# Tuning a nanobody against a Spirochaetales phosphoesterase

The target is a phosphoesterase from Spirochaetales, possibly one domain of a larger protein, and the binder is a 123-residue nanobody. All structures and outcomes here are computed predictions, not assay results.

Target sequence: MKFLVISDIHGSEGCLKTALASFPDFDMLVLCGDYLNHGPRNPLPEGWNPKGVAEILNPLSGKIACVRGNCDAEVDEMVLSFPCLSPYANIFAGGGRIFVHHGHLYERERLLSWLPEKTVIVSGHTHVALLEEDGGRIFFNPGSISLPKCPEGKTCGTIESDCSGIRRVALHSIEGKLLREIRL

Starting nanobody: QVQLVESGGGLVQAGGSLRLSCAASGSIFLIYVAGWYRQAPGKERELVAAIYYFGNTYYADSVKGRFTISRDNAKNTVYLQMNSLKPEDTAVYYCNFDIVERRGGGYYLEDYWGKGTPVTVSS

Computed backbone of the complex, before any changes:
Amino acid sequence: MKFLVISDIHGSEGCLKTALASFPDFDMLVLCGDYLNHGPRNPLPEGWNPKGVAEILNPLSGKIACVRGNCDAEVDEMVLSFPCLSPYANIFAGGGRIFVHHGHLYERERLLSWLPEKTVIVSGHTHVALLEEDGGRIFFNPGSISLPKCPEGKTCGTIESDCSGIRRVALHSIEGKLLREIRL
Amino acid sequence: QVQLVESGGGLVQAGGSLRLSCAASGSIFLIYVAGWYRQAPGKERELVAAIYYFGNTYYADSVKGRFTISRDNAKNTVYLQMNSLKPEDTAVYYCNFDIVERRGGGYYLEDYWGKGTPVTVSS
Repeated sequence: MKFLVISDIHGSEGCLKTALASFPDFDMLVLCGDYLNHGPRNPLPEGWNPKGVAEILNPLSGKIACVRGNCDAEVDEMVLSFPCLSPYANIFAGGGRIFVHHGHLYERERLLSWLPEKTVIVSGHTHVALLEEDGGRIFFNPGSISLPKCPEGKTCGTIESDCSGIRRVALHSIEGKLLREIRL
Repeated sequence: QVQLVESGGGLVQAGGSLRLSCAASGSIFLIYVAGWYRQAPGKERELVAAIYYFGNTYYADSVKGRFTISRDNAKNTVYLQMNSLKPEDTAVYYCNFDIVERRGGGYYLEDYWGKGTPVTVSS
């Protein structure tokens, strides 16, 4: 099973189009928050257009698992065709677990106490790409597709599973270049 | 149907001030974001300032500290106070509202544009 992992879109239609064009073949889209709500409309080349983001995401609603970011509110759930205000999500794949949260509600210490070893813990919020193992869990931040705060630039992630569980977690540029990976 | 009416443009000397207004007519459910764009001759339209439904604001770097966006929700009106004006601020200024509208049991973002108001800053 293939998961495309995107976070911190902040209304960037242009960057969302780039990421989806680079990764067209996925079974599920995992969204880690901050979808539409990011200040004013912007005519820059990356194309800030919340209307355009909703028009791209809404047809994909049947494939979306997502959580509330700190910028998401009831108005965002009005215009999106899927629930987007959950504090966390659990995805079970091949006996493995993917735990998704935005990153503004739960500290790493709390997550380590709650979640078993071999859990992939996905977050956003910081706009800083991260892929590391800690206490037998994988901590994965796909970064921001639009507003990166790290040298990797605009990034997204993939997770792959089979009948044995989670097999791969990978960080990519939104243009499709592999940057880092962990194989399980 | 929503219509946007701009006012307050004109001719002003460098260092002067103008206040632009943009009023939305019609029944407004929710203004998601409202803002001002400008277009100088031979240039692309650029976002100048915007105000979000939570009240947070955006300013282009070229206008930070000189321009202030504000809104009056009771009147569905957005203002742009432009101070310390420079000749490079000369452009046609357009207001833009992204409005949440209810149609056919769903909610949609629809954008609306004013006709534009010219601003000329002479040296």

Residues are numbered sequentially along each chain, not by an antibody scheme. The starting design uses all three binding loops. In CDR1, F29 lies against target M78, L30 and Y32 against target V75, and V33 against target W48. Y32 also forms a hydrogen bond to target D76. In CDR2, Y52, Y53 and F54 meet target N37, V75 and A73, respectively. In CDR3, V100 rests on target V79, Y107 on target M78, and L109 on target P50, K51 and V79, while E110 and D111 form salt bridges with that same lysine.

Each candidate carries one mutation and is compared with the template, the best design up to that point.

## Y32V

Y32V, in CDR1, ranks far worse than the starting design. Tyrosine lays its ring on target V75 and hydrogen-bonds to target D76. Valine is shorter and has no hydroxyl, and the candidate cannot be placed confidently on the target. The tyrosine probably serves as an anchor, and it stays.

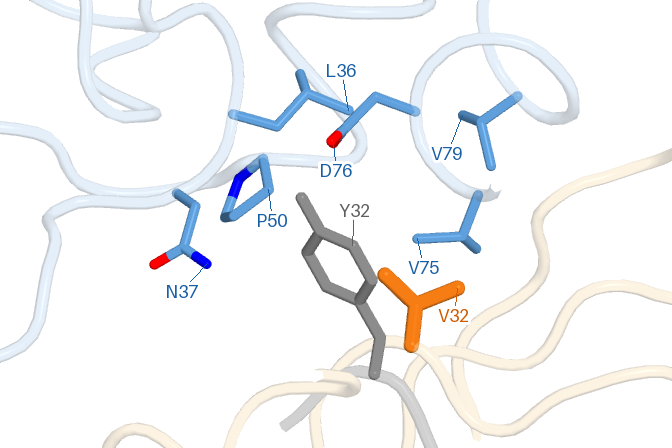
Y32V near target V75 and D76, with the old side chain in gray, the new one in orange and target residues in blue. The close-ups each come from a single predicted structure, whose polar contacts are dashed; the text goes by what most predictions agree on, which may be fewer bonds.

## F54L

F54L, in CDR2, is predicted to bind better. Phenylalanine presses against target A73, whereas leucine only grazes A73 and N37. A smaller, more flexible hydrophobic group may sit more easily beside these target loops, though the contacts alone do not explain the gain. This candidate becomes the template.

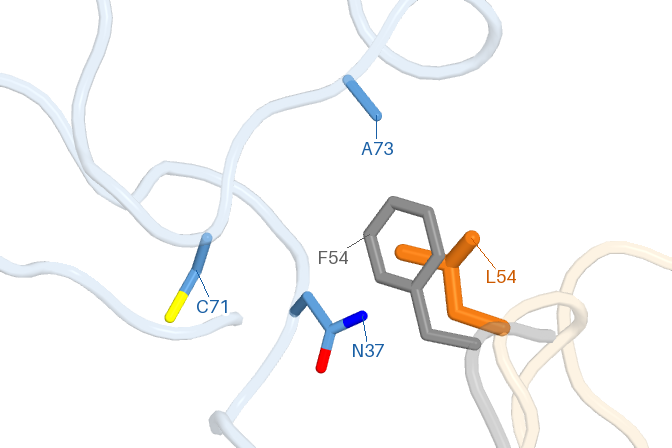
F54L beside target N37, C71 and A73.

## F29I

With F29I, in CDR1, predicted affinity rises. The phenylalanine's contact with target M78 disappears, and isoleucine finds no lasting partner. The template's hydrogen bond from binder Y53 to target D76 also goes. Lost contacts do not account for an improvement, but the ring may have been an awkward fit. I29 is carried forward alongside L54.

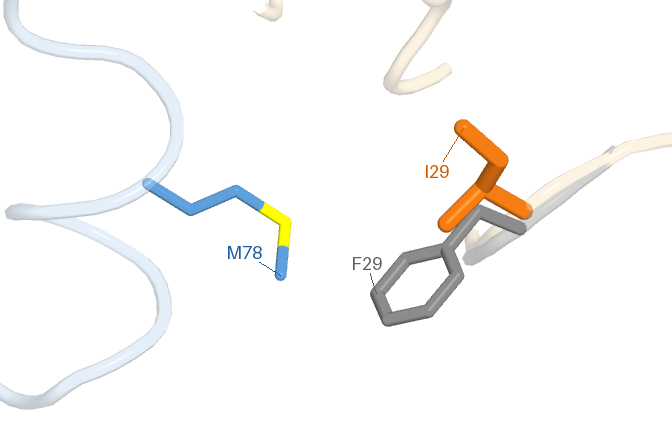
F29I and target M78.

## E110G

The CDR3 mutation E110G is computed to be unfavorable. Glycine cannot replace the glutamate's salt bridge with target K51, and neighboring binder D111 loses its bridge too. Removing a negative charge and loosening the backbone could both contribute. The template keeps E110.

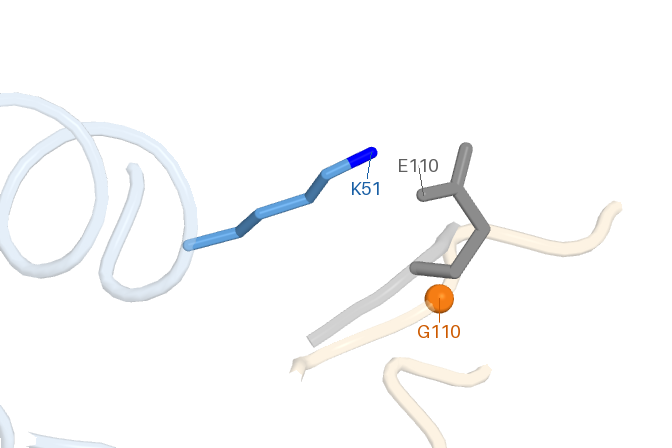
E110G and target K51.

## I29Y

I29Y, in CDR1, ranks far worse. Tyrosine restores the contact with target M78 that isoleucine lacks. Both aromatic residues tried here reach that methionine, and both fall behind isoleucine, suggesting that a ring costs more than its contact returns. I29 stays.

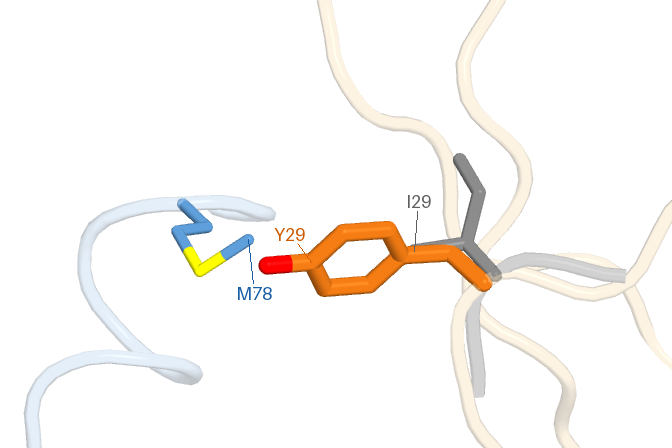
I29Y next to target M78.

## Y32P

The CDR1 candidate Y32P is predicted to bind far worse. In the template, Y32 lies against target L36 and V75 and hydrogen-bonds to D76. Proline lacks its reach and hydroxyl and also constrains the backbone. No reliable binding arrangement emerges, so the tyrosine is retained.

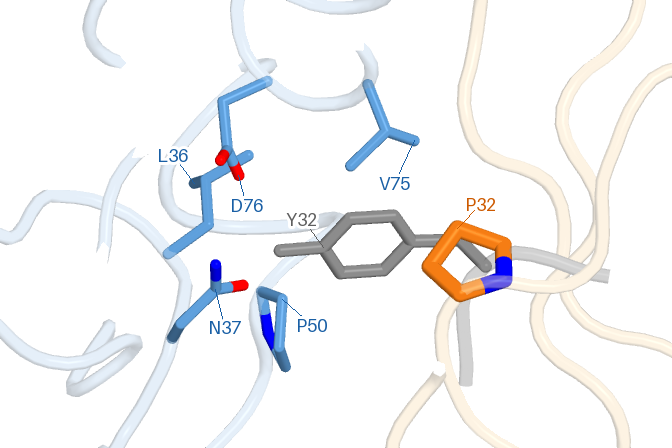
Y32P among target L36, N37, V75 and D76.

## D98N

With D98N, at the base of CDR3, the modelled interaction gets weaker. Aspartate brushes target N49, P50 and K51, while asparagine brushes only K51. Binder D111 loses its salt bridge to K51, and binder Y52 loses a hydrogen bond to the backbone of target L36. Since the two side chains are similar in size, the charge may help organize nearby contacts. D98 remains.

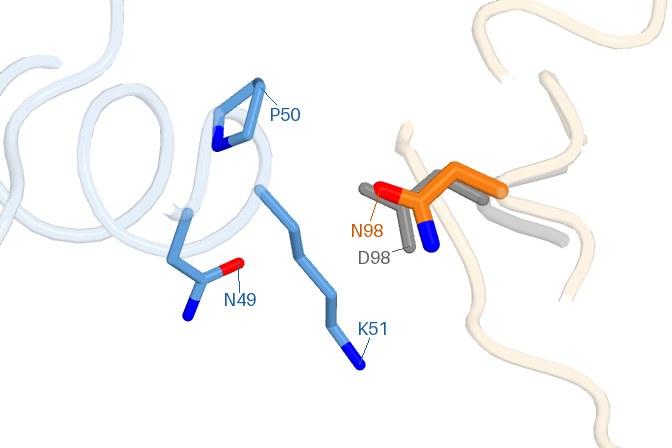
D98N near target N49, P50 and K51.

## N56Q

N56Q, in CDR2, ranks about the same as the template. Asparagine hydrogen-bonds to target N37 and rests on P40. The longer glutamine lies along target N37, G39 and P40 and bonds to the G39 backbone instead. One polar contact seems to substitute for another, and the mutation is not adopted.

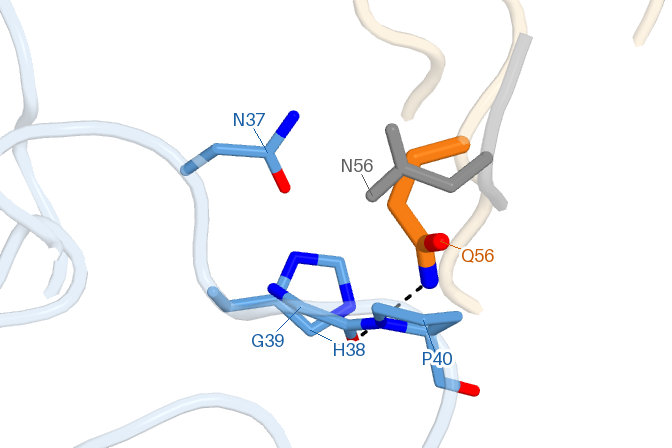
N56Q along the target loop from N37 to P40.

## D98E

Predicted affinity falls with D98E in CDR3. Where aspartate makes only glancing contacts, glutamate lies against target K51 and hydrogen-bonds to its backbone. However, binder D111 again loses its salt bridge to that lysine. Keeping the charge is apparently insufficient when the side chain grows longer, and the template is unchanged.

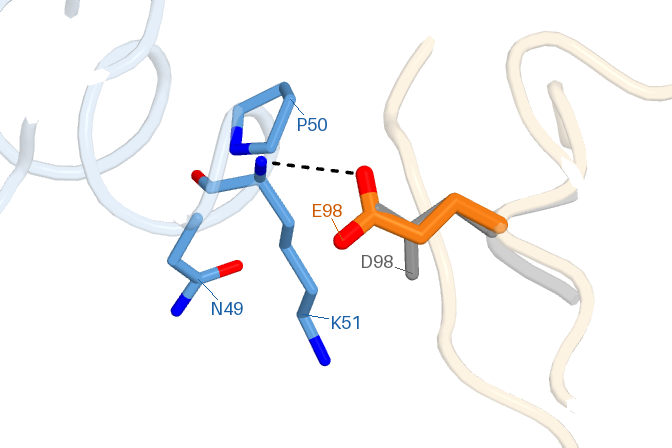
D98E near target N49, P50 and K51.

## L109W

L109W, in CDR3, is computed to be unfavorable. Leucine sits against target K51 and V79, and tryptophan extends this footprint to L36 and P50. Binder L30 gains a contact with target M78, but binder V100 loses its hold on target V79. The large ring may displace its neighbors as it makes room for itself. L109 is kept.

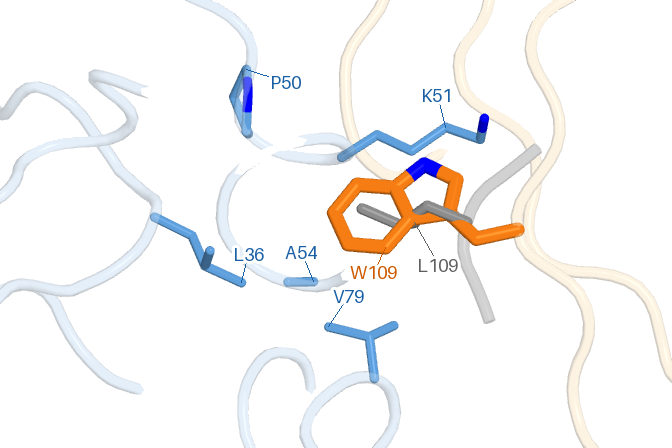
L109W among target L36, P50, K51 and V79.

## Y32D

Y32D, in CDR1, ranks far worse. The tyrosine's contacts with target L36, V75 and D76 give way to a complex with no dependable orientation. Aspartate would put a negative charge near the acidic D76, but uncharged valine and proline also fare badly, so losing the tyrosine is the likelier common cause. Y32 stays.

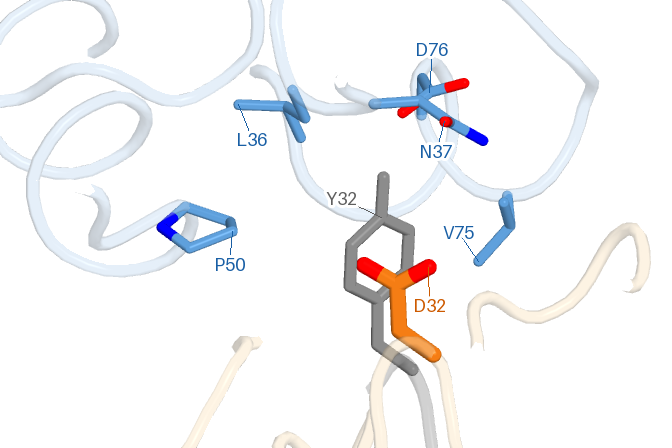
Y32D among target L36, N37, V75 and D76.

## N56L

With N56L, in CDR2, the modelled interaction gets stronger. Leucine gives up the asparagine's hydrogen bond to target N37 and extends its contact from P40 across N37, H38 and G39. Binder Y52 loses its bond to the target L36 backbone. Glutamine covers much of this loop without a gain, so a nonpolar surface appears to suit it better. L56 joins I29 and L54 in the template.

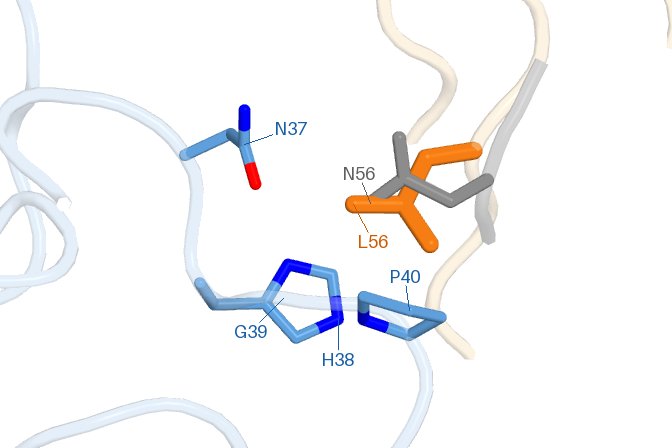
N56L along target N37, H38, G39 and P40.

## D98L

The CDR3 candidate D98L is predicted to bind worse. Aspartate now skims target N49 and K51, whereas leucine presses on K51. Binder E110 gains a salt bridge to that lysine and binder L47 reaches target L44, but binder D111 no longer lies against K51, nor binder L56 against target N37. The rearrangement seems to cost more than it adds, and D98 is retained.

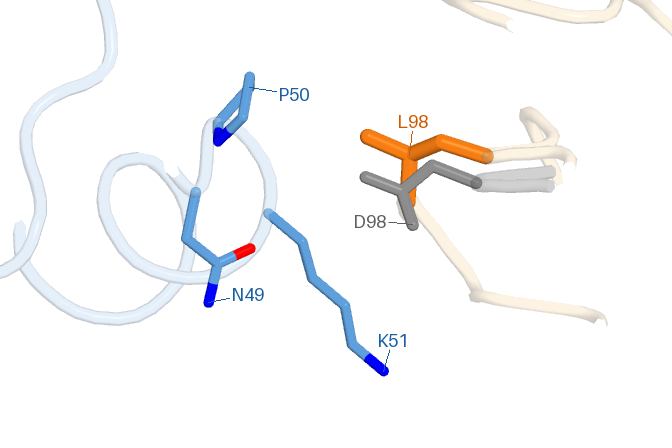
D98L near target N49, P50 and K51.

## L109A

Predicted affinity falls sharply with L109A in CDR3. Leucine spans target K51 and V79, a distance alanine's single methyl group is unlikely to cover. The candidate's position on the target becomes uncertain, which suggests that this hydrophobic contact helps seat the nanobody. The template keeps leucine.

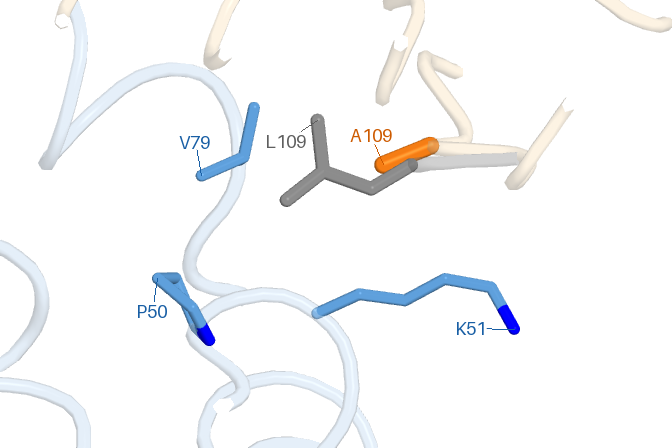
L109A laid onto the earlier design's pose, with target P50, K51 and V79.

## Y58F

Y58F, in CDR2, leaves predicted affinity essentially unchanged. Both rings rest on target L44, so the tyrosine hydroxyl appears to contribute little here. With no clear gain, the template keeps Y58.

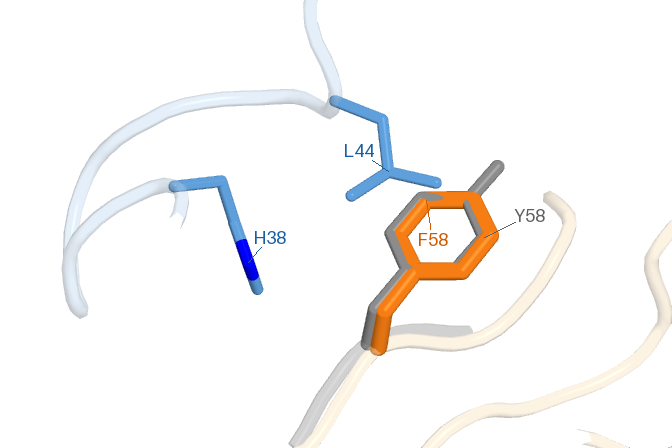
Y58F beside target H38 and L44.

## D98F

D98F, in CDR3, is computed to be strongly unfavorable. In place of aspartate's light touch, phenylalanine presses on target W48, P50 and K51. Binder L47 shifts from target W48 to L44, binder L109 gains target P50, and binder E110 bridges to target K51. Meanwhile, binder L56 loses target N37, and binder D111 stops lying against K51.

All four substitutions at position 98 disturb the pairing of D111 with the target lysine. The native aspartate may matter chiefly by supporting that arrangement, and it stays.

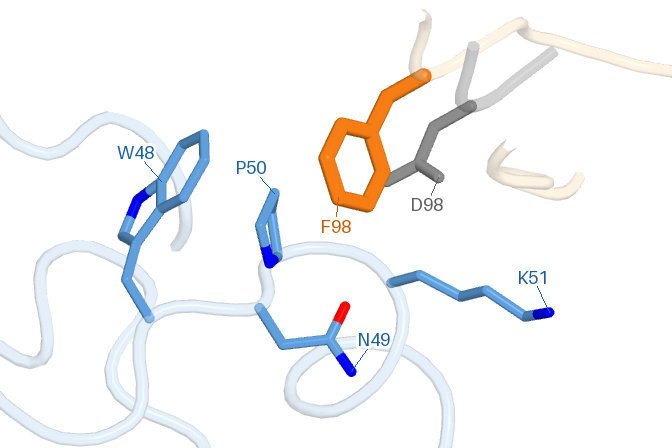
D98F among target W48, N49, P50 and K51.

## Y52S

With Y52S, in CDR2, the modelled interaction gets much weaker. Tyrosine contacts target N37, H38 and W48, with hydrogen bonds to W48 and to both the side chain and backbone of H38. Serine only grazes N37, and binder L56 loses N37 and H38.

Binder Y32 gains a hydrogen bond to target N37, and binder Y53 gains contact with target A73 and a bond to D76, but these do not compensate. A hydroxyl seems of little use without the ring that positions it. Y52 is kept.

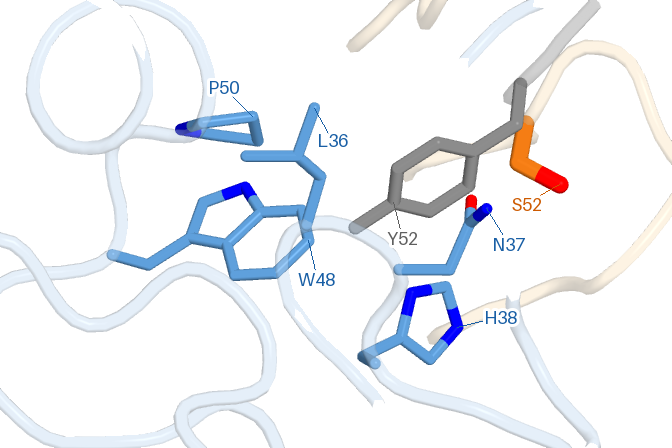
Y52S beside target N37, H38 and W48.

## L109F

L109F, in CDR3, ranks far worse. Phenylalanine keeps the leucine's contacts with target K51 and V79 and adds A54, while binder L56 loses target N37. These changes do not explain the size of the drop, nor does bulk alone, since tryptophan does less harm. Leucine's branched shape may simply fit best, and it remains.

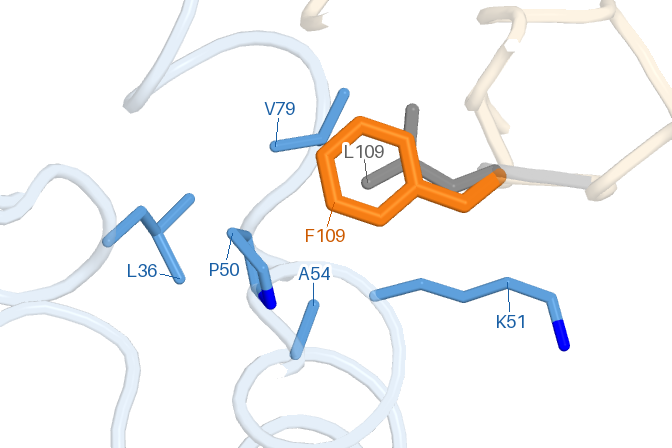
L109F among target K51, A54 and V79.

## The final design

The best design combines F29I, F54L and N56L. It ranks far better than the start, and its interface is predicted with confidence.

Final nanobody: QVQLVESGGGLVQAGGSLRLSCAASGSIILIYVAGWYRQAPGKERELVAAIYYLGLTYYADSVKGRFTISRDNAKNTVYLQMNSLKPEDTAVYYCNFDIVERRGGGYYLEDYWGKGTPVTVSS

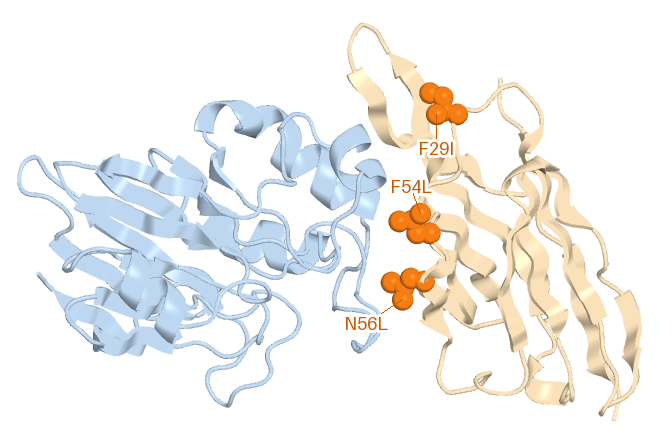
The final complex, with the target in pale blue, the binder in pale orange and the side chains that differ from the start as orange spheres.

## What this target wants from a binder

The predictions favor two tyrosine anchors that combine packing with hydrogen bonding. Binder Y32 serves target L36, V75 and D76, while binder Y52 serves target N37, H38 and W48. Every smaller replacement tried at these positions ranks far worse. Binder position 109 is a third anchor, where leucine suits target K51 and V79 better than alanine or either aromatic tested.

Around target K51, the models prefer the binder's acidic set of D98, E110 and D111. Only D111 forms a salt bridge in the final design, so the other two may act indirectly.

Along the target loop from N37 to P40, leucine at binder position 56 is favored over either amide. Aliphatic residues also outrank the aromatics tried at binder positions 29 and 54, while position 58 accepts tyrosine or phenylalanine against target L44. Further packing comes from binder positions left untested: L30 and Y53 on target V75; V33, L47 and A50 on target W48; V100 on target V79; and Y107 on target M78.

Above all, the predictions advise against shrinking the anchors or adding bulk merely to touch more of the target. Larger side chains at binder positions 29, 98 and 109 all make new contacts, yet each is predicted to bind worse.